Nanobody changes against a Bacteroidota plasmid stabilization protein

The target, a plasmid stabilization protein from Bacteroidota: MTDNYRIIFHPLAEIEYLDSVSWYEDNRTGLGIQFIREIEKKLNIIETNPYLYPIKKQMFREAVIDVFPYVIVYKIYKRKKSITIYSVFHTSRNPALKYRR

The starting nanobody, numbered sequentially along its chain: QVQLVESGGGLVQAGGSLRLSCAASGFTLSNYLVYWYRQAPGKEREWVAAIGPSGSLTEYADSVKGRFTISRDNAKNTVYLQMNSLKPEDTAVYYCYVRRGEKYWGQGTQVTVSA

Predicted structure:
């Protein structure tokens, strides 16, 4: 049986996520909705299979979003049974910003 | 017992206003993003608005931007959706949603906007 992990957003990841939703919705009505759906889909996969996606740096793992140029950067906290989302990161940004938290 | 309960729905004429509430019990909302969704008959559930844990960041679907305002009162463990300038197209069951390890949906509150 898979463990139940709680997903928690780092405050900066929350900002990144909500800003991205706004950007897409401003671009075209309904894109914000589609973006939310794709992020939630990936979060469901991470929640049920936390170790599925590879470690890239300093125990941070990256899950690529299929339809949008974004990655979810997260870390597993095994003792707490929690997963912290550190970034909802647009892939055209400076990659050094992914892990600075 | 972890629960989200929506209230404040009803029948209103086009151009009118309603204020929806989403009250949480069994857990504290202050650490979580809270979303409002709605579902009209025969349509998929669609996102309406979102609010960050502190309440300082809010986002809206383009169809409601400028007319709806999401807010939160963390001391009352409640999130609100102020709905102004209502249109018949806003007719739907409105749900609040929180991801907290598990996904929690409220039971929904019906909003009906007559022409």
């Amino acid at each position: 049986m898979t463990d139940n992990y709680r997903i928690i957003f780092h405050p900066l990841a929350e900002i990144e996520y909500l800003d991205s939703v706004s950007w897409y919705e401003d671009n075209r009505t309904g894109l914000g909705i589609q973006f939310i759906r794709e992020i939630e889909k990936k979060l469901n996969i991470i929640e049920t299979n936390p170790y599925l996606y590879p470690i890239k740096k300093q125990m941070f793992r990256e899950a690529v979003i299929d339809v949008f140029p974004y990655v979810i950067v997260y870390k597993i906290y095994k003792r707490k049974k929690s997963i912290t989302i550190y970034s909802v990161f647009h892939t055209s940004r400076n990659p050094a910003l992914k892990y600075r938290r | 017992q972890v629960q989200l309960v929506e209230s404040g729905g009803g029948l209103v004429q086009a151009g009118g206003s309603l204020r929806l509430s989403c009250a949480a019990s069994g857990f504290t909302l202050s650490n979580y993003l809270v979303y409002w969704y709605r579902q009209a008959p025969g349509k998929e559930r669609e996102w309406v608005a979102a609010i960050g844990p502190s309440g300082s960041l809010t986002e809206y679907a383009d169809s409601v931007k400028g007319r709806f305002t999401i807010s939160r009162d963390n001391a009352k463990n409640t999130v609100y959706l102020q709905m102004n300038s209502l249109k018949p197209e806003d007719t739907a069951v409105y749900y609040c949603y929180v991801r907290r390890g598990e996904k929690y949906w409220g039971q929904g509150t019906q909003v009906t906007v007559s022409a």

Every structure and outcome described here is computed rather than measured.

1. The binder's R99, in CDR3, forms salt bridges with target E40 and E47, hydrogen-bonds to N44 and rests against I7 and L43. Does R to L at position 99 reduce binding? Prediction: Yes, it reduces it. The mutant has no reliable pose, probably because leucine cannot replace arginine's charge pairs and hydrogen bond.

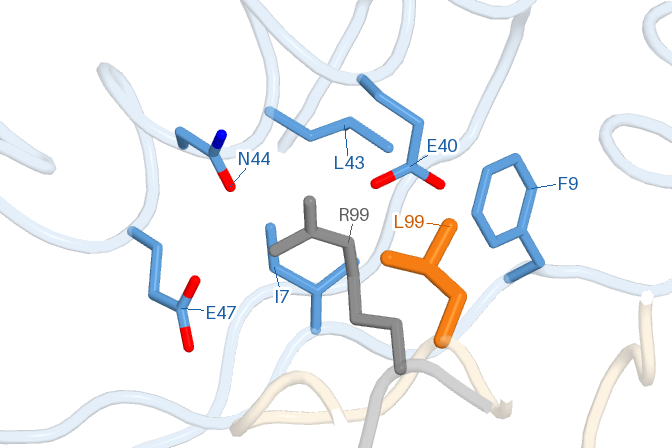
R to L at position 99, overlaid on the earlier pose near E40, N44 and E47, with the old side chain gray, the new one orange and target residues blue. Throughout, dashed lines are the polar contacts of just the one model drawn; the text follows the consensus of the predictions, so the two can differ.

2. Binder Y35, in CDR1, grazes target Y17, I36 and E40. In your opinion, does Y to K at position 35 push affinity up or down? Prediction: Down. No dependable placement emerges. Despite the nearby E40, a charge may be unwelcome beside the target's Y17 and I36.

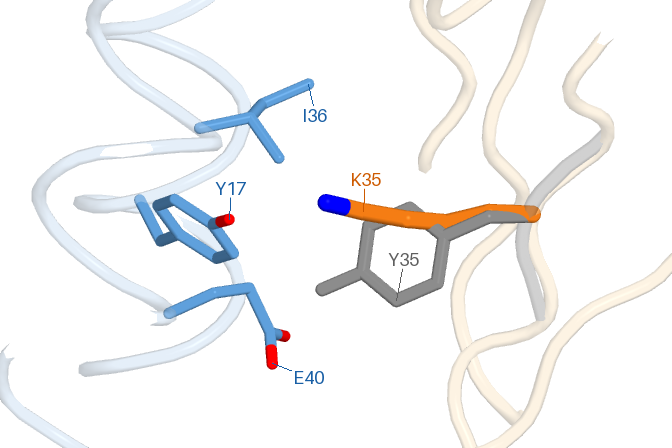
Y to K at position 35, overlaid on the earlier pose near target Y17, I36 and E40.

3. Binder E59, in CDR2, touches target L18, hydrogen-bonds to S22 and lies near the like-charged D19. Is the binder improved by E to I at position 59? Prediction: It appears so. Isoleucine nestles against target L18, V21 and S22, and the likely benefit is relief from repulsion by D19. This mutant becomes the incumbent, the best design so far and the base for further changes.

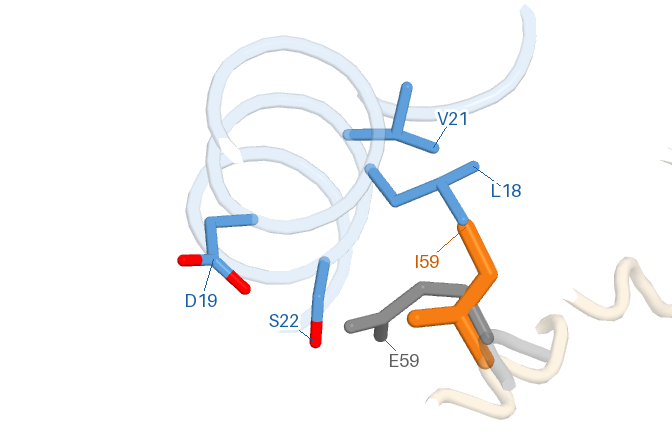
E to I at position 59, with target L18, D19, V21 and S22.

4. Binder R100, in CDR3, sits near another positive charge, target R6. Where does R to K at position 100 land relative to the incumbent? Prediction: Below it. Lysine keeps the same unfavorable neighbor, so the contacts do not explain the drop.

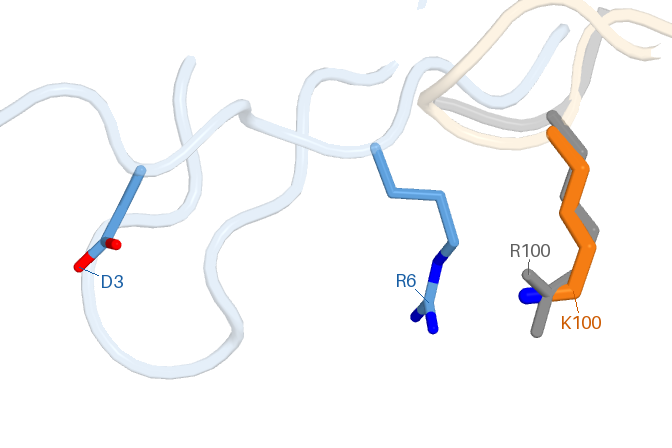
R to K at position 100, with target D3 and R6.

5. Binder E102, in CDR3, touches target T2 and makes a backbone hydrogen bond with E47. Does E to K at position 102 give stronger binding? Prediction: No, it appears comparable. Lysine only brushes target N4 and E47, suggesting that little depends on this side chain. The incumbent stays.

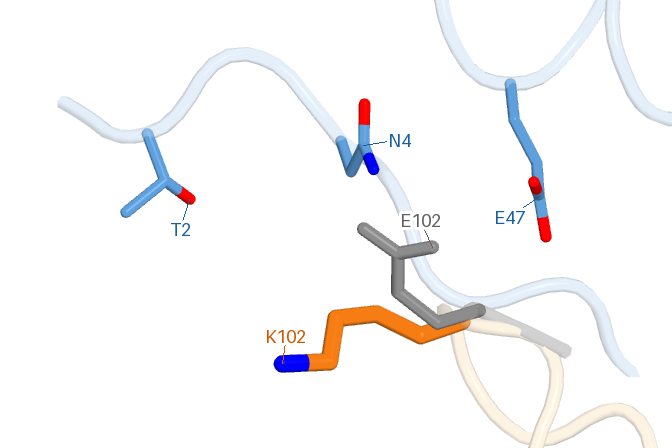
E to K at position 102, with target T2, N4 and E47.

6. Binder G52, in CDR2, has only faint contact with target L18. What does G to Y at position 52 do to binding? Prediction: Decline. The loss is large, and the complex has no trustworthy pose. There is probably too little room for an aromatic ring against the target helix.

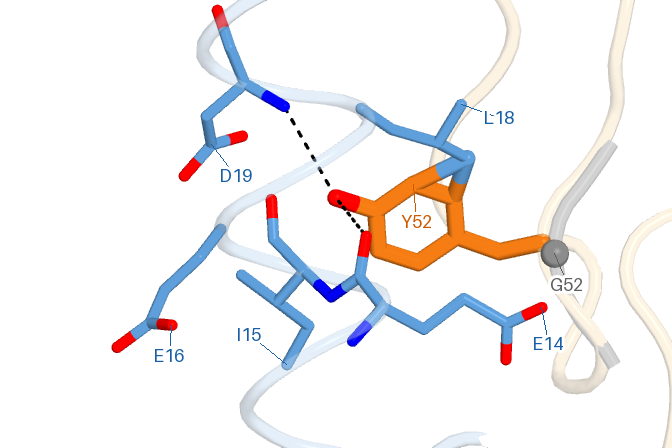
G to Y at position 52, with target E14, I15, L18 and D19.

7. Binder G101, in CDR3, skims target Y5, R6, I7 and E47. Does G to P at position 101 reduce binding? Prediction: Yes, sharply. The mutant's placement is uncertain. Proline's rigid ring may forbid a loop shape that glycine allows.

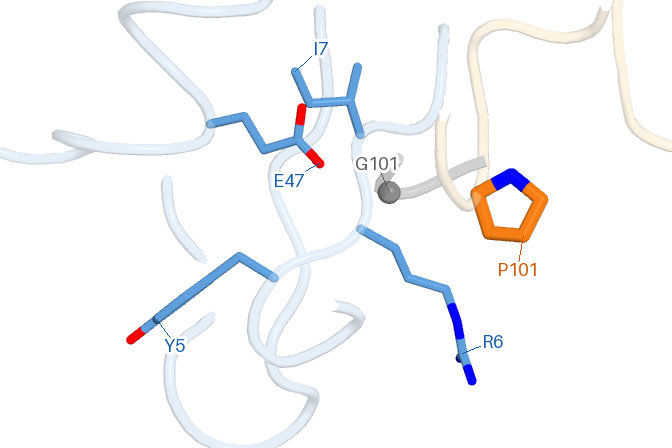
G to P at position 101, overlaid on the earlier pose near target Y5, R6, I7 and E47.

8. Binder A50, in CDR2, lightly meets target L18. Which way would you expect A to Q at position 50 to push affinity? Prediction: Down. No convincing pose results, perhaps because glutamine is too long and polar for this hydrophobic spot.

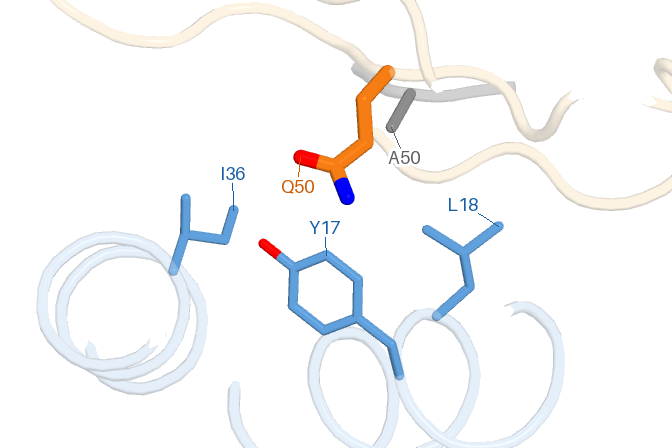
A to Q at position 50, with target Y17, L18 and I36.

9. Binder L57, in CDR2, leans on target L18. Is the binder improved by L to R at position 57? Prediction: It appears so, by a wide margin. Arginine keeps the L18 contact and adds a salt bridge with target D19, its long chain and charged tip apparently serving both neighbors. This mutant is the new incumbent.

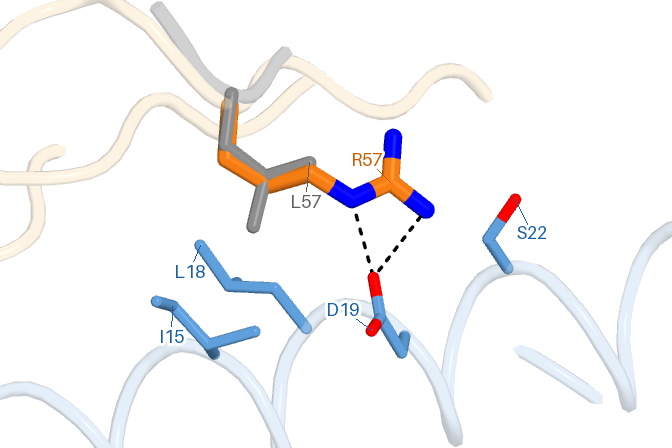
L to R at position 57, with target I15, L18, D19 and S22.

10. Binder R57 now touches target L18 and pairs with D19. Where does R to D at position 57 land relative to the incumbent? Prediction: Far below it. Aspartate puts a negative charge beside D19, and repulsion likely replaces attraction. Elsewhere, binder E44 loses its salt bridge with target R37, and binder W47 its contact with G32.

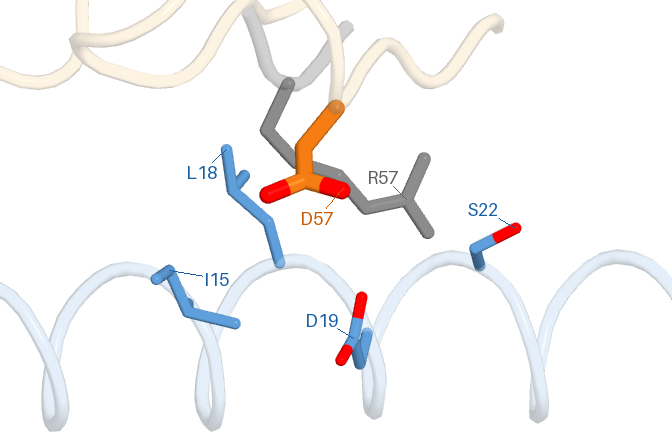
R to D at position 57, with target I15, L18, D19 and S22.

11. In the incumbent, binder Y35 hydrogen-bonds to target Y17 and presses on I36. Does Y to I at position 35 give stronger binding? Prediction: No, it appears much weaker. Isoleucine scarcely reaches I36 and loses Y17, so it is probably too short to fill the space.

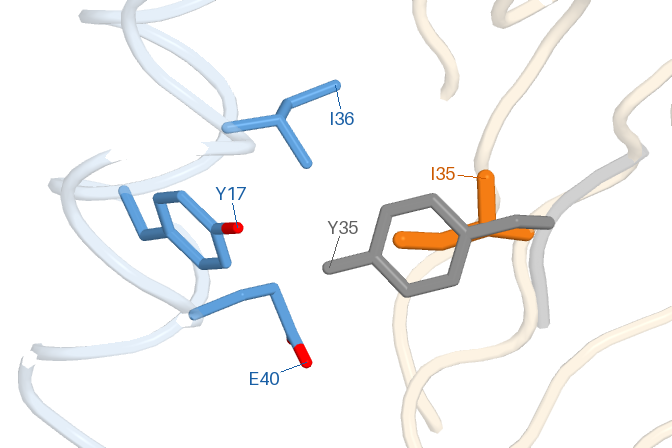
Y to I at position 35, with target Y17, I36 and E40.

12. Binder I59 lies against target L18, V21 and S22. What verdict describes the effect on binding of I to E at position 59? Prediction: Decline. It is steep, and no reliable pose remains. Even with binder R57 present, an acid near target D19 seems poorly tolerated.

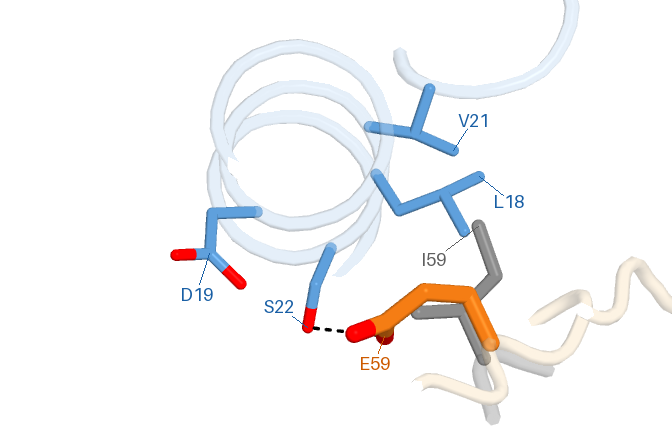
I to E at position 59, with target L18, D19, V21 and S22.

13. Binder Y35 spans target Y17 and I36. Does Y to D at position 35 reduce binding? Prediction: Yes, greatly. Aspartate gives up both contacts and sits near the like-charged target E40, which probably repels it. Binder W47 also comes away from target V21, E25 and G32.

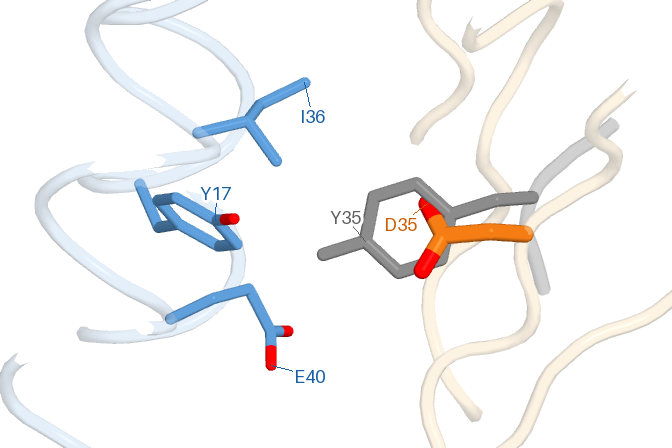
Y to D at position 35, with target Y17, I36 and E40.

14. Binder P53, in CDR2, rests on target E14. In your view, does P to K at position 53 move affinity up or down? Prediction: Up. Lysine still touches E14, gains a backbone hydrogen bond with it, and hydrogen-bonds to the backbone of target F9. Longer reach and the backbone NH that proline lacks may both help. This mutant becomes the incumbent.

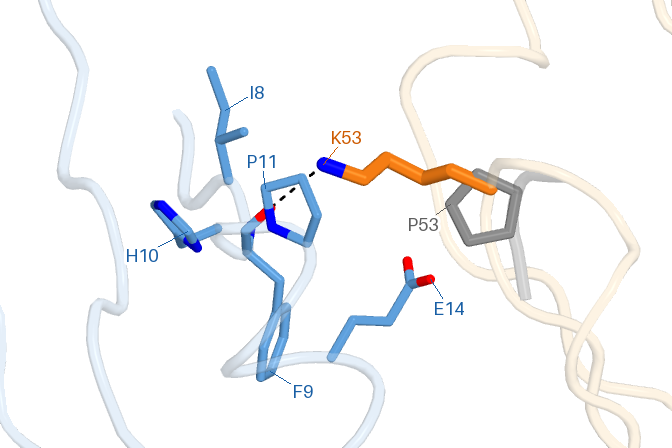
P to K at position 53, with target F9, P11 and E14.

15. Binder K53 engages target E14 and the F9 backbone. Is the binder improved by K to F at position 53? Prediction: It appears not; binding is about the same. Phenylalanine lies against target F9, P11 and E14 and keeps the backbone hydrogen bond with E14, so positive charge seems dispensable here. K53 stays.

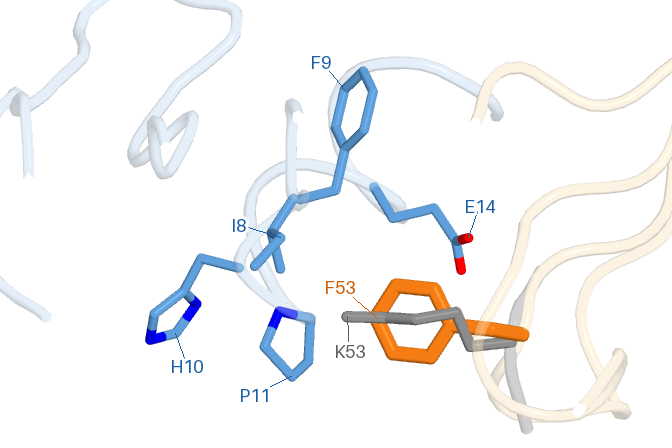
K to F at position 53, with target F9, P11 and E14.

16. Binder I59 covers target L18, V21 and S22. Where does I to S at position 59 land relative to the incumbent? Prediction: On par. Serine touches V21 and hydrogen-bonds to S22 and the L18 backbone. Binder R57 gains close contact with target I15 and D19, and binder G101 a backbone hydrogen bond with N4. Avoiding negative charge at 59 seems to matter more than being hydrophobic. I59 is retained.

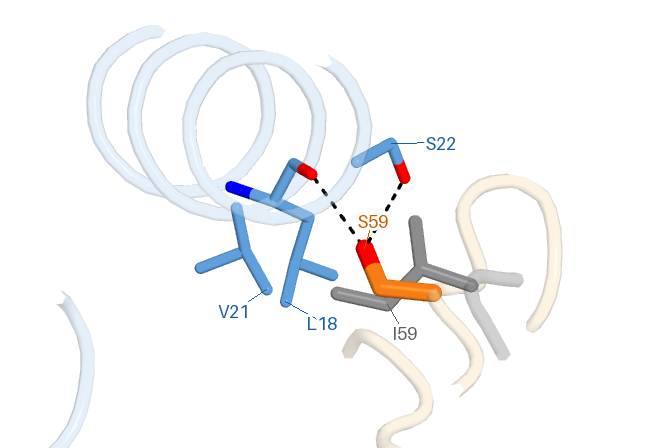
I to S at position 59, with target L18, V21 and S22.

17. Binder Y35 hydrogen-bonds to target Y17 and touches I36. Does Y to M at position 35 give stronger binding? Prediction: No, it appears comparable. Methionine reaches both residues without the hydrogen bond, suggesting that a long, uncharged side chain is enough. Y35 remains.

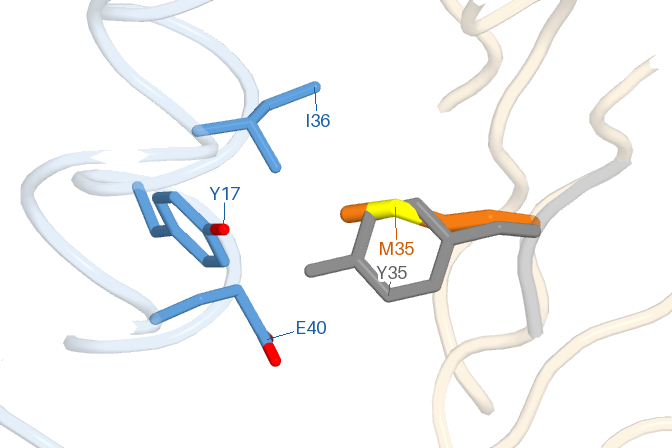
Y to M at position 35, with target Y17, I36 and E40.

18. In the incumbent, binder E102 only grazes target N4. What effect does E to T at position 102 have on binding? Prediction: None. Threonine makes no lasting target contact, while binder Y32 settles against target R6. Position 102 again looks peripheral, and the incumbent stays.

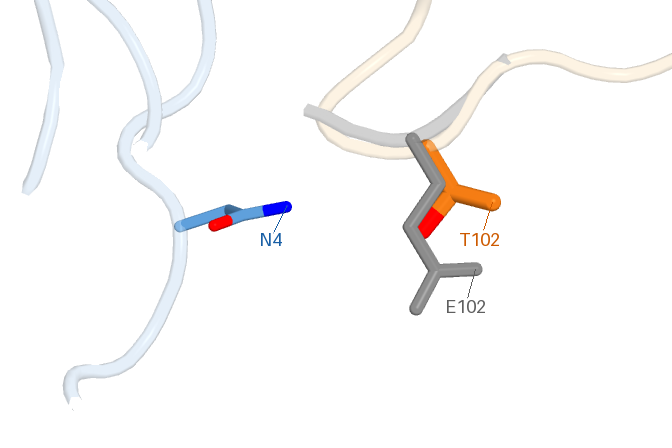
E to T at position 102, with target N4.

19. Binder G52 brushes target E14 and L18. Does G to P at position 52 reduce binding? Prediction: No, binding holds. Proline fits against target E14, I15 and L18, while binder R57 trades its L18 contact for I15. A compact ring apparently fits where tyrosine does not. The change is not carried forward.

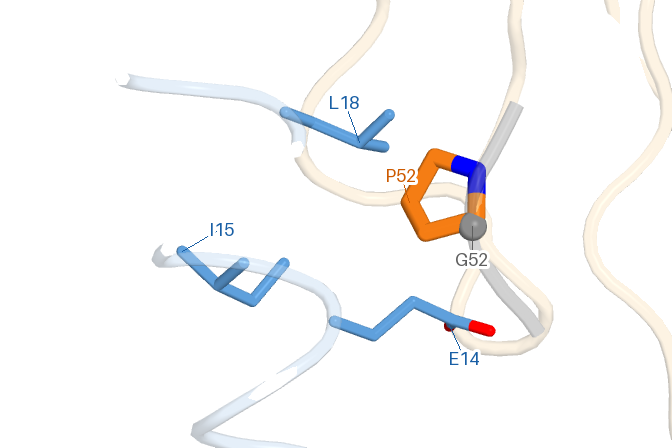
G to P at position 52, with target E14, I15 and L18.

The best design overall is mutant 14, carrying E to I at position 59, L to R at position 57 and P to K at position 53. It has a confidently modelled interface and is predicted to bind far better than the start.

Its sequence: QVQLVESGGGLVQAGGSLRLSCAASGFTLSNYLVYWYRQAPGKEREWVAAIGKSGSRTIYADSVKGRFTISRDNAKNTVYLQMNSLKPEDTAVYYCYVRRGEKYWGQGTQVTVSA

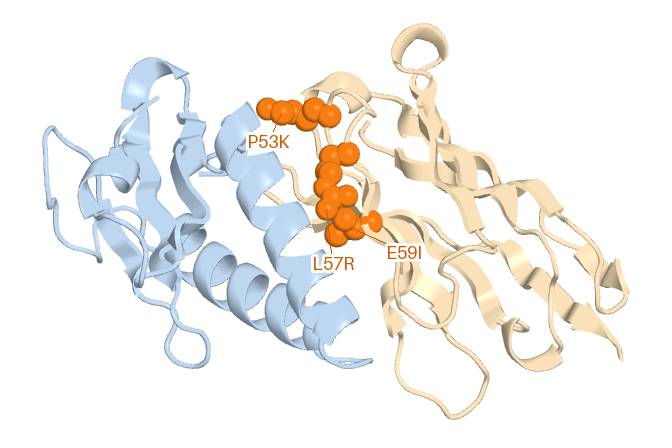
The whole final complex, with the target pale blue, the binder pale orange and the side chains that differ from the start as orange spheres.

What does this target want from a binder? Along the target helix bearing E14, L18 and D19, the predictions favor arginine at binder position 57, an uncharged residue such as isoleucine or serine at 59, and lysine or phenylalanine at 53, reaching toward target F9. They also favor keeping binder R99 against target E40 and E47, a long, uncharged tyrosine or methionine at 35, and the original R100 and G101. Position 102 looks tolerant.

The modelled interface also rests on binder residues that no mutant tests: L33 and W47 cover hydrophobic target surface, E44 and K65 pair with target R37 and D26, and Y32, D62 and Y97 hydrogen-bond to target R6, T29 and E40, respectively.

The predictions disfavor acids at binder positions 35, 57 and 59, lysine or isoleucine at 35, bulky replacements at 50 and 52, leucine at 99 and proline at 101.